# Mutating a minibinder against a bacterial sterol carrier family protein

The target is a bacterial sterol carrier family protein, with this sequence: MNEVIKTAIHALEEKLPNGFDGSVKFEIENEGSVIVNETGCSESSDEADCTLTADKETFQDIMSGDLNSTAAFMQGKLKVDGDMGMAMRLASILA

The starting minibinder, which serves as the first reference, is: NNMSPEEKVKLRKKLVKFIETLEKAYKEKGDSIEKLEMIFDRKAKRIYDKSKPEKKESVKEILNEQKKVLIEKLKKLKNQ

Folding the sequences together gives this model.
Amino acid sequence: MNEVIKTAIHALEEKLPNGFDGSVKFEIENEGSVIVNETGCSESSDEADCTLTADKETFQDIMSGDLNSTAAFMQGKLKVDGDMGMAMRLASILA
Amino acid sequence: NNMSPEEKVKLRKKLVKFIETLEKAYKEKGDSIEKLEMIFDRKAKRIYDKSKPEKKESVKEILNEQKKVLIEKLKKLKNQ
Repeated sequence: MNEVIKTAIHALEEKLPNGFDGSVKFEIENEGSVIVNETGCSESSDEADCTLTADKETFQDIMSGDLNSTAAFMQGKLKVDGDMGMAMRLASILA
Repeated sequence: NNMSPEEKVKLRKKLVKFIETLEKAYKEKGDSIEKLEMIFDRKAKRIYDKSKPEKKESVKEILNEQKKVLIEKLKKLKNQ
């Protein structure tokens, strides 16, 4: 497991100590994938109800608060595939 | 009881997939059976609370049914 994925998992676990009601996959371009679900966060390439795709800099900026996730989506820096309502709920929690 | 057969099938399928997620957490992450039952109960409560009043009895029956399925599956995994 590479450092970008480890850092993403730790950041998501901090924001979601009781997991997430749904399944969202973070596809971090050229690094791998992380899934959050009801049991928590882990490195996984499994299917999820919603998939978020971006490069590592975009995810880092979102997690640090330097980039709003809705703005990233509007700018085309963040792709959302699947359940948009689930993505919006997650974005609210991560803000 | 206003829950159609199609609605019941949809809820059961959702819970079956959720149970598979919990089984995977047991096998791959080492989550305790107690923790996984708590996670199931939290999701079950959310589903029940959000359901329409006229559907709550049918929803509760399916949630209780699927809780028993979870317990059986985790017991089998523990005994392997």

All structures and binding effects here are inferred by computation, not observed.

Round 1. In the predictions, the A25Y/K29L/I39H variant looks like a far worse binder than the reference, and it is dropped. The binder's Ala25 and Lys29 in helix 1 and Ile39 in helix 2 all meet the target's Thr39. Lys29 hydrogen bonds to it, and Ile39 also rests against the target's Glu38. Leucine cannot make those side-chain bonds, and tyrosine may crowd the site, but the variant cannot be placed reliably and no mutation can be singled out.

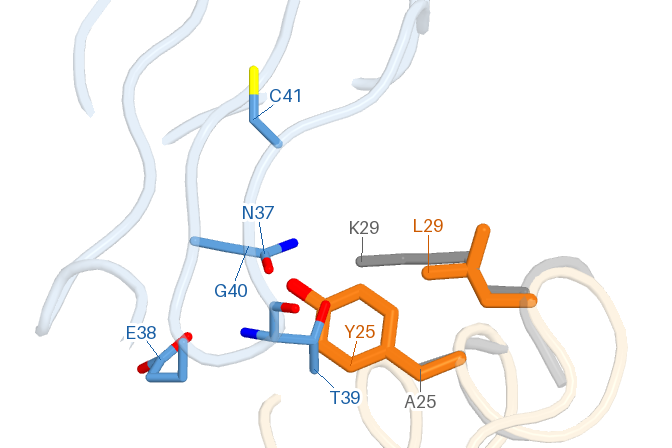
K29L and A25Y, overlaid on the earlier pose near target residues Asn37 to Cys41, with old side chains gray, new ones orange and target residues blue. Throughout, dashed lines are the polar contacts of just the one model drawn; a bond that most other predictions lack is treated as absent in the text.

Round 2. F18L/S58E/L70A is expected to improve binding, and the variant becomes the reference. In the binder's helix 1, Leu18 lies against the target's Glu38 just as Phe18 did. Positions 58 and 70 in helix 3 make no lasting contact with the target before or after. The contacts therefore do not explain the gain, and the three mutations go forward together.

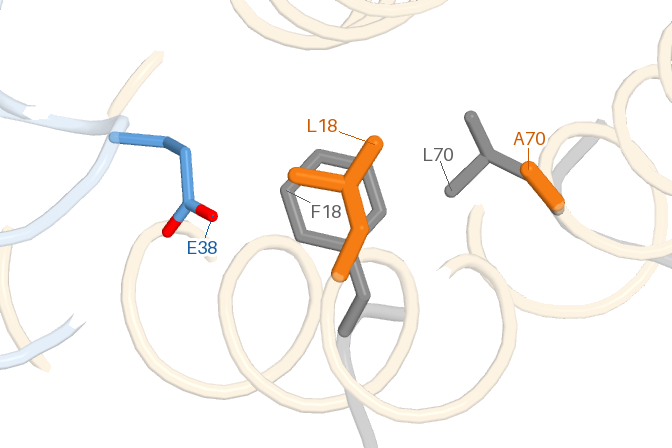
F18L and L70A, shown with the target's Glu38.

Round 3. When A25P/R42N/R46P is modeled, the complex is greatly destabilized, so the reference stays. In the reference, the binder's Ala25 touches the target's Thr39, Arg42 hydrogen bonds to the backbone of the target's Asn18, and Arg46 forms a salt bridge with the target's Asp21. The variant has no dependable pose. It gives up both arginines and puts a proline, which disrupts helical hydrogen bonding, into each interface helix; either change could be costly.

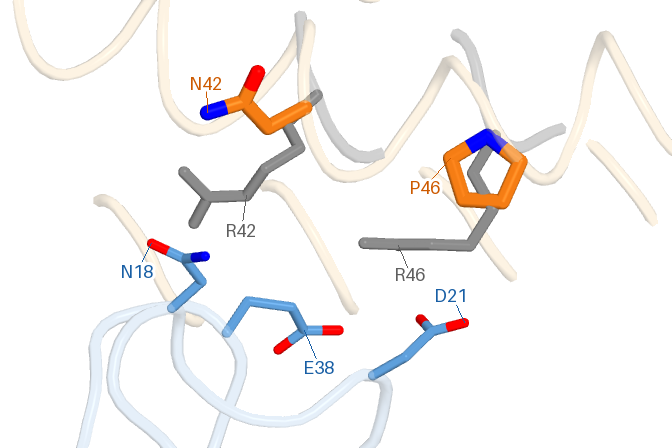
R42N and R46P, overlaid on the earlier pose with the target's Asn18, Asp21 and Glu38.

Round 4. With E54G, the binder's predicted affinity holds steady, and the mutation is not kept. Position 54 in helix 3 has no persistent contact with the target as either residue. Glycine usually makes a helix less stable, but no such cost is apparent here.

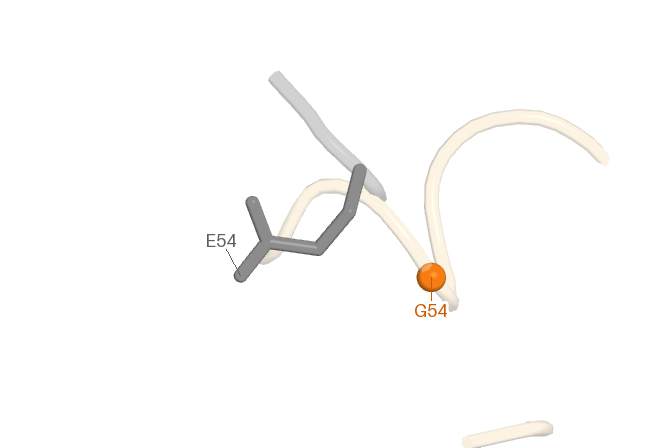
E54G, with no target residue near enough to be shown.

Round 5. The modeled D31M variant looks like a better binder than the reference and takes its place. Asp31, in the loop after the binder's helix 1, only grazes the target's Thr39, whereas Met31 settles against it. A flexible, nonpolar side chain probably suits threonine's methyl group better than a short, charged one. Removing a negative charge near this acidic surface may also help.

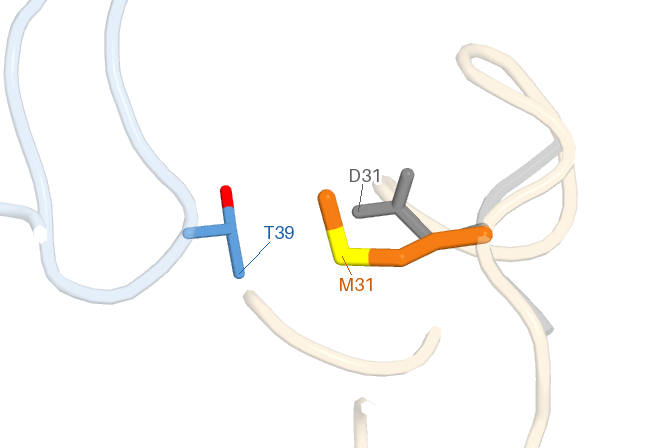
D31M beside the target's Thr39.

Round 6. L18R/K29A/M31Q is expected to weaken binding severely and is discarded. It replaces the binder's Leu18, which lies against the target's Glu38, along with Lys29 and Met31, which both engage the target's Thr39. Alanine has no side-chain hydrogen bond donor, and the other two positions turn polar. These are plausible causes, but the variant's placement is too uncertain to show new contacts.

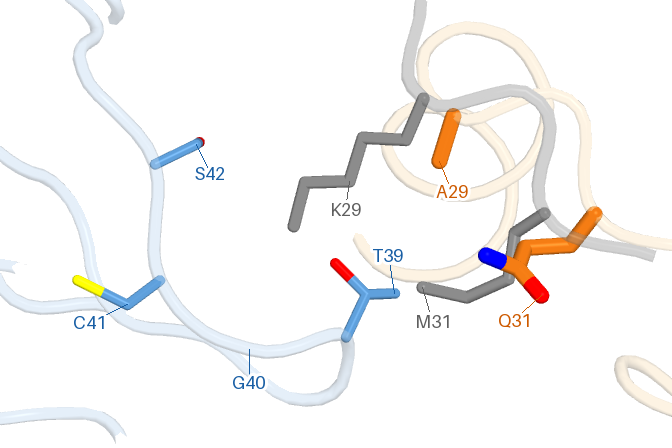
K29A and M31Q, overlaid on the earlier pose near target residues Thr39 to Ser42.

Round 7. When K52P is modeled, the complex is essentially unaffected, and the reference stands. Neither lysine nor proline at this binder position holds a contact with the target. It lies in a loop, where proline is often easier to accommodate than within a helix.

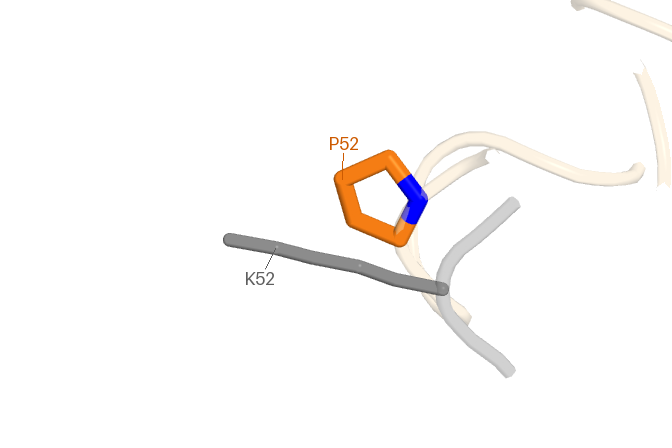
K52P, with no target residue in range.

Round 8. K29R raises the binder's predicted affinity and is carried into the new reference. In helix 1, Arg29 keeps the hydrogen bonds that Lys29 made to the target's Thr39, including to its backbone, and now also lies against Ser42 in a target strand. Arginine's longer reach and broad guanidinium group appear to add contact while preserving the charge and the bonding.

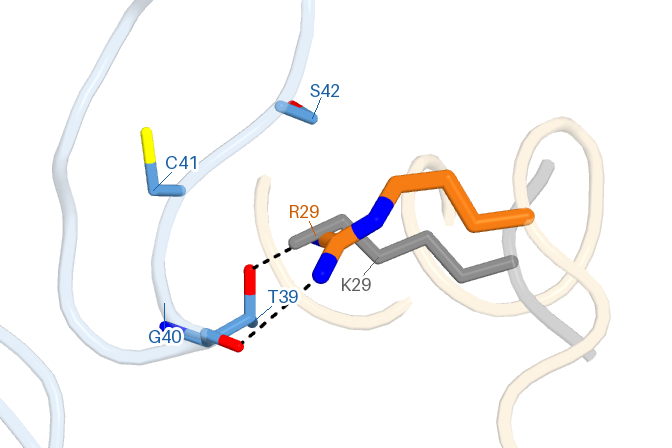
K29R with the target's Thr39, Gly40, Cys41 and Ser42.

Round 9. By prediction, the T21Q/L22H/M31D variant looks like a much poorer binder than the reference, and it is set aside. In the reference, the binder's Thr21 rests against the target's Asn37, Leu22 brushes the target's Thr39, and Met31 fits against that same threonine. No trustworthy pose emerges for the variant. Restoring Asp31 undoes an earlier gain, and larger polar residues at 21 and 22 may fit poorly, though their shares cannot be separated.

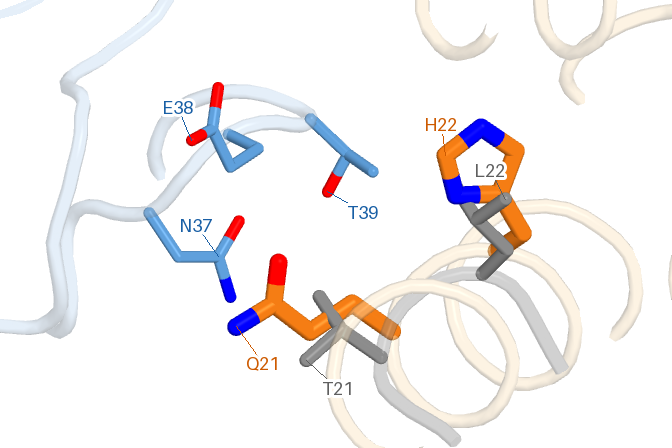
T21Q and L22H near the target's Asn37, Glu38 and Thr39.

Round 10. E37L is expected to leave binding about as it is and is not adopted. Although position 37 belongs to the binder's helix 2, neither residue there keeps in touch with the target. Extra hydrophobic surface seems to offer little when it has no partner.

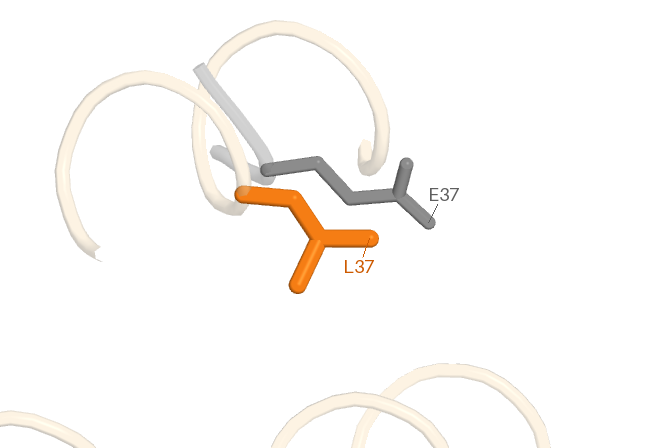
E37L, with no target residue close enough to appear.

Round 11. Modeling N64D leaves the complex about as stable as before, so the reference is retained. This position in the binder's helix 3 makes no regular target contact either way. The added negative charge is presumably too remote from the target's acidic residues to matter.

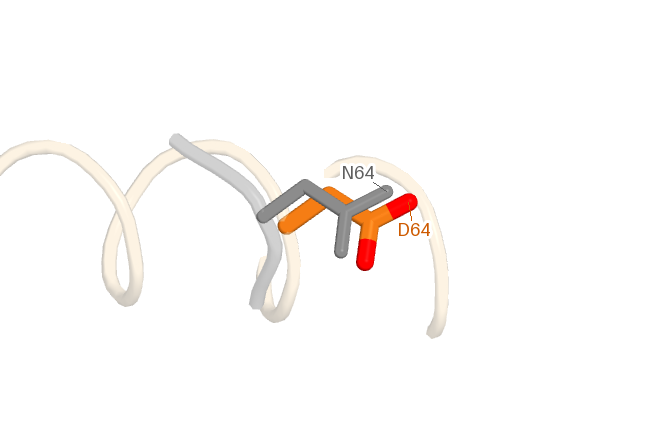
N64D, with no target residue nearby.

Round 12. With K17R/L18Y/R46M, predicted affinity falls sharply, and the variant is rejected. The binder's Lys17 forms a salt bridge with the target's Asp49, which Arg17 fails to maintain despite its matching charge. Tyr18 still lies against the target's Glu38, but Met46 only skims the target's Asp21, where Arg46 had both close contact and a salt bridge. The binder's Ile39 also loses touch with the target's Thr39. The lost charge pairs are a likely cause, although no mutation is tested alone.

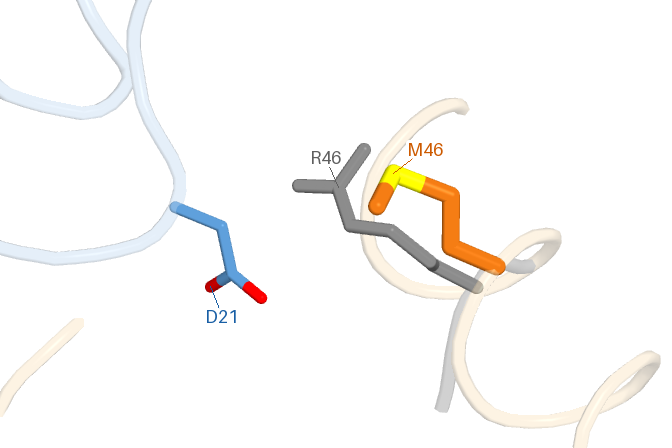
R46M beside the target's Asp21.

Round 13. The V9A/K27E/M38E variant looks, in the model, like neither a better nor a worse binder than the reference, and it is not kept. The binder's positions 9 and 27 in helix 1 and 38 in helix 2 have no sustained target contact before or after, which may be why even the added negative charge is tolerated.

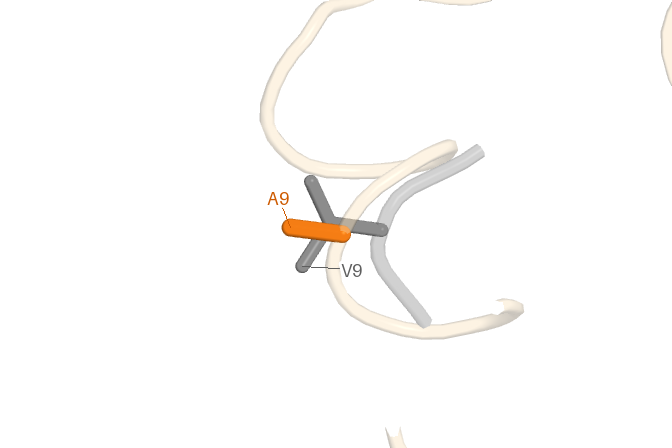
V9A, with no target residue within reach.

Round 14. K27E alone is expected to make little difference to binding, and the reference is unchanged. Neither side chain engages the target, although the binder's nearby Lys24 pairs with the target's Asp46. A charge's exact position seems to matter more than its presence on an interface helix.

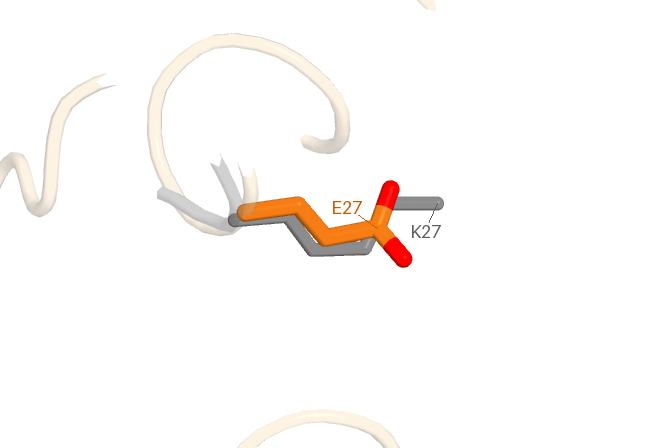
K27E, with no target residue close enough to draw.

Round 15. When R29P is modeled, the complex is strongly destabilized, and Arg29 stays. Pro29 loses the hydrogen bonds to the target's Thr39 and the contact with its Ser42. The binder's Met31 also leaves Thr39, and its Glu28 no longer sits near the target's like-charged Asp46. These wider changes suggest that proline disturbs the end of helix 1 or its placement on the target.

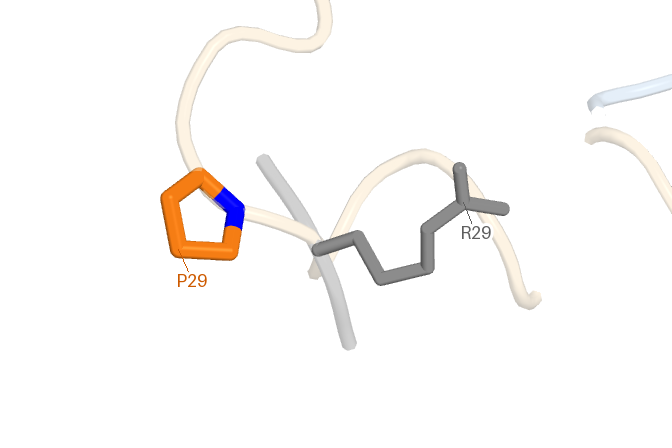
R29P, with the old binder overlaid on the new pose and no target residue near enough to show.

Round 16. R29M lowers predicted affinity steeply and is also left behind. The binder's Met29 makes only glancing contact with the target's Thr39 and Ser42, and the hydrogen bonds are gone. Methionine is long and at home in helices, so this result suggests that position 29 needs the charged, hydrogen-bonding tip that lysine and arginine share.

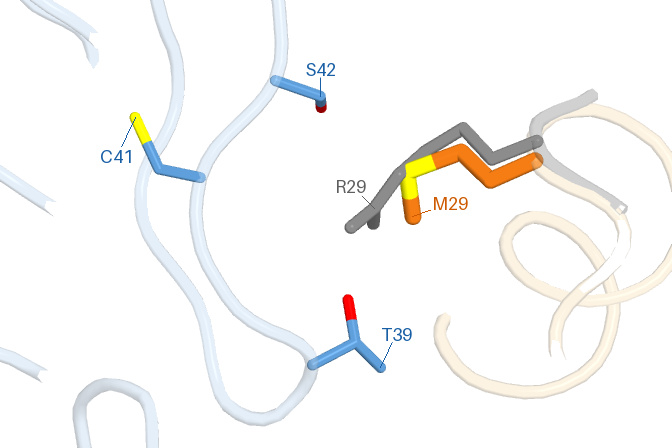
R29M with the target's Thr39, Cys41 and Ser42.

Round 17. The modeled L18S/R42Y/R46Y variant looks like a far weaker binder than the reference and goes no further. The binder's Ser18 trades leucine's packing for a hydrogen bond to the target's Glu38. Tyr42, however, scarcely reaches the target's Asn18 and lacks arginine's bond to its backbone, while Tyr46 loses the target's Asp21 altogether. The new hydrogen bond apparently cannot offset these losses.

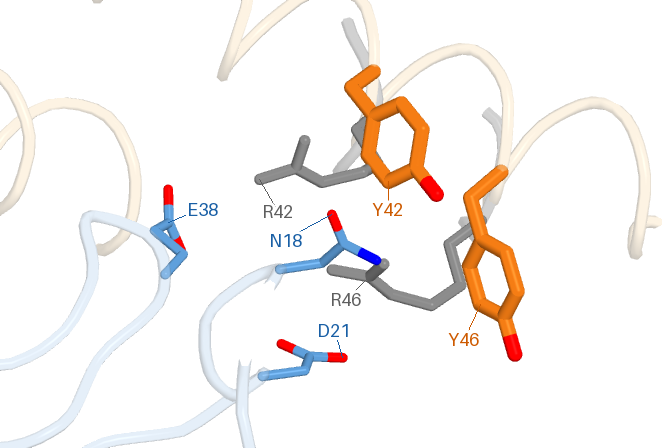
R42Y and R46Y with the target's Asn18, Asp21 and Glu38.

Round 18. K17Y/L18Y/R46Y is expected to weaken binding greatly, so the reference holds. Neutral tyrosines replace the binder's Lys17 and Arg46, salt-bridge partners of the target's Asp49 and Asp21, as well as Leu18 beside the target's Glu38. The variant finds no reliable binding position. As in round 12, the loss of these charge pairs is a reasonable but unproven explanation.

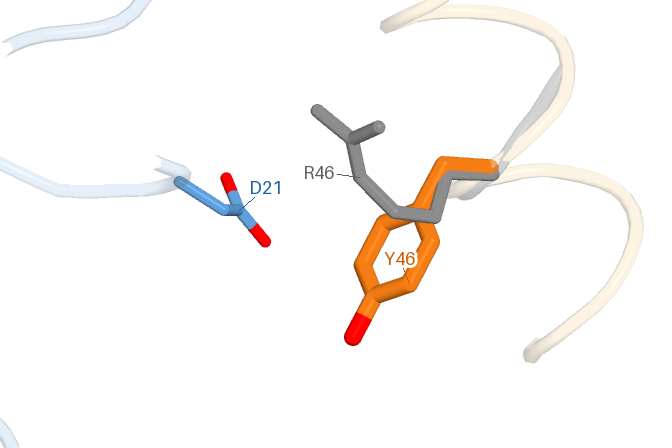
R46Y, overlaid on the earlier pose beside the target's Asp21.

Round 19. When R42K is modeled, the stability of the complex barely changes, and Arg42 is kept. The binder's Lys42 preserves the hydrogen bond to the backbone of the target's Asn18, though it no longer packs against that residue. A long, positive donor seems sufficient here.

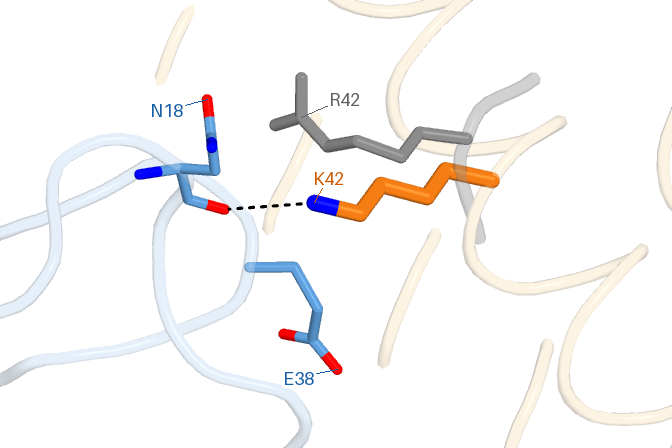
R42K with the target's Asn18 and Glu38.

The best design overall is the round 8 reference, which carries F18L/K29R/D31M/S58E/L70A. It is predicted to bind far better than the starting design, with a confidently modeled interface.

Its sequence is: NNMSPEEKVKLRKKLVKLIETLEKAYKERGMSIEKLEMIFDRKAKRIYDKSKPEKKEEVKEILNEQKKVAIEKLKKLKNQ

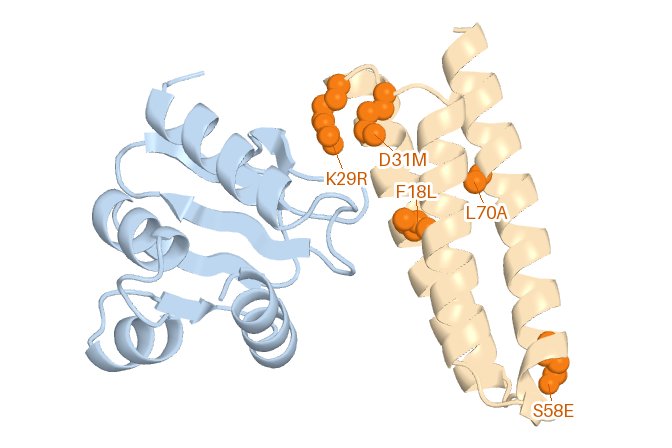
The final complex, with the target pale blue, the binder pale orange and side chains that differ from the start as orange spheres.

The predictions favor a binder that surrounds the target's Thr39 and supplies positive charges to the acidic loops around it. The clearest preference is at binder position 29, where arginine outperforms lysine and both hydrogen bond to Thr39. Methionine is favored over aspartate at 31. The binder's Ala25 and Ile39 complete the nonpolar contact with Thr39, while its Leu18 and Thr21 rest against the target's Glu38 and Asn37.

Around this center, the modeled salt bridges join the binder's Lys17 to the target's Asp49, Lys24 to Asp46, Lys43 to Asp21 and Glu38, and Arg46 to Asp21. None of these binder residues is mutated alone, so their individual worth is uncertain. Binder position 42 accepts arginine or lysine as a donor to the backbone of the target's Asn18.

The predictions argue against prolines in the interface helices, uncharged replacements for the contacting lysines and arginines, and probably bulkier residues where small ones already fit. Mutations confined to positions that do not touch the target bring no clear predicted gain.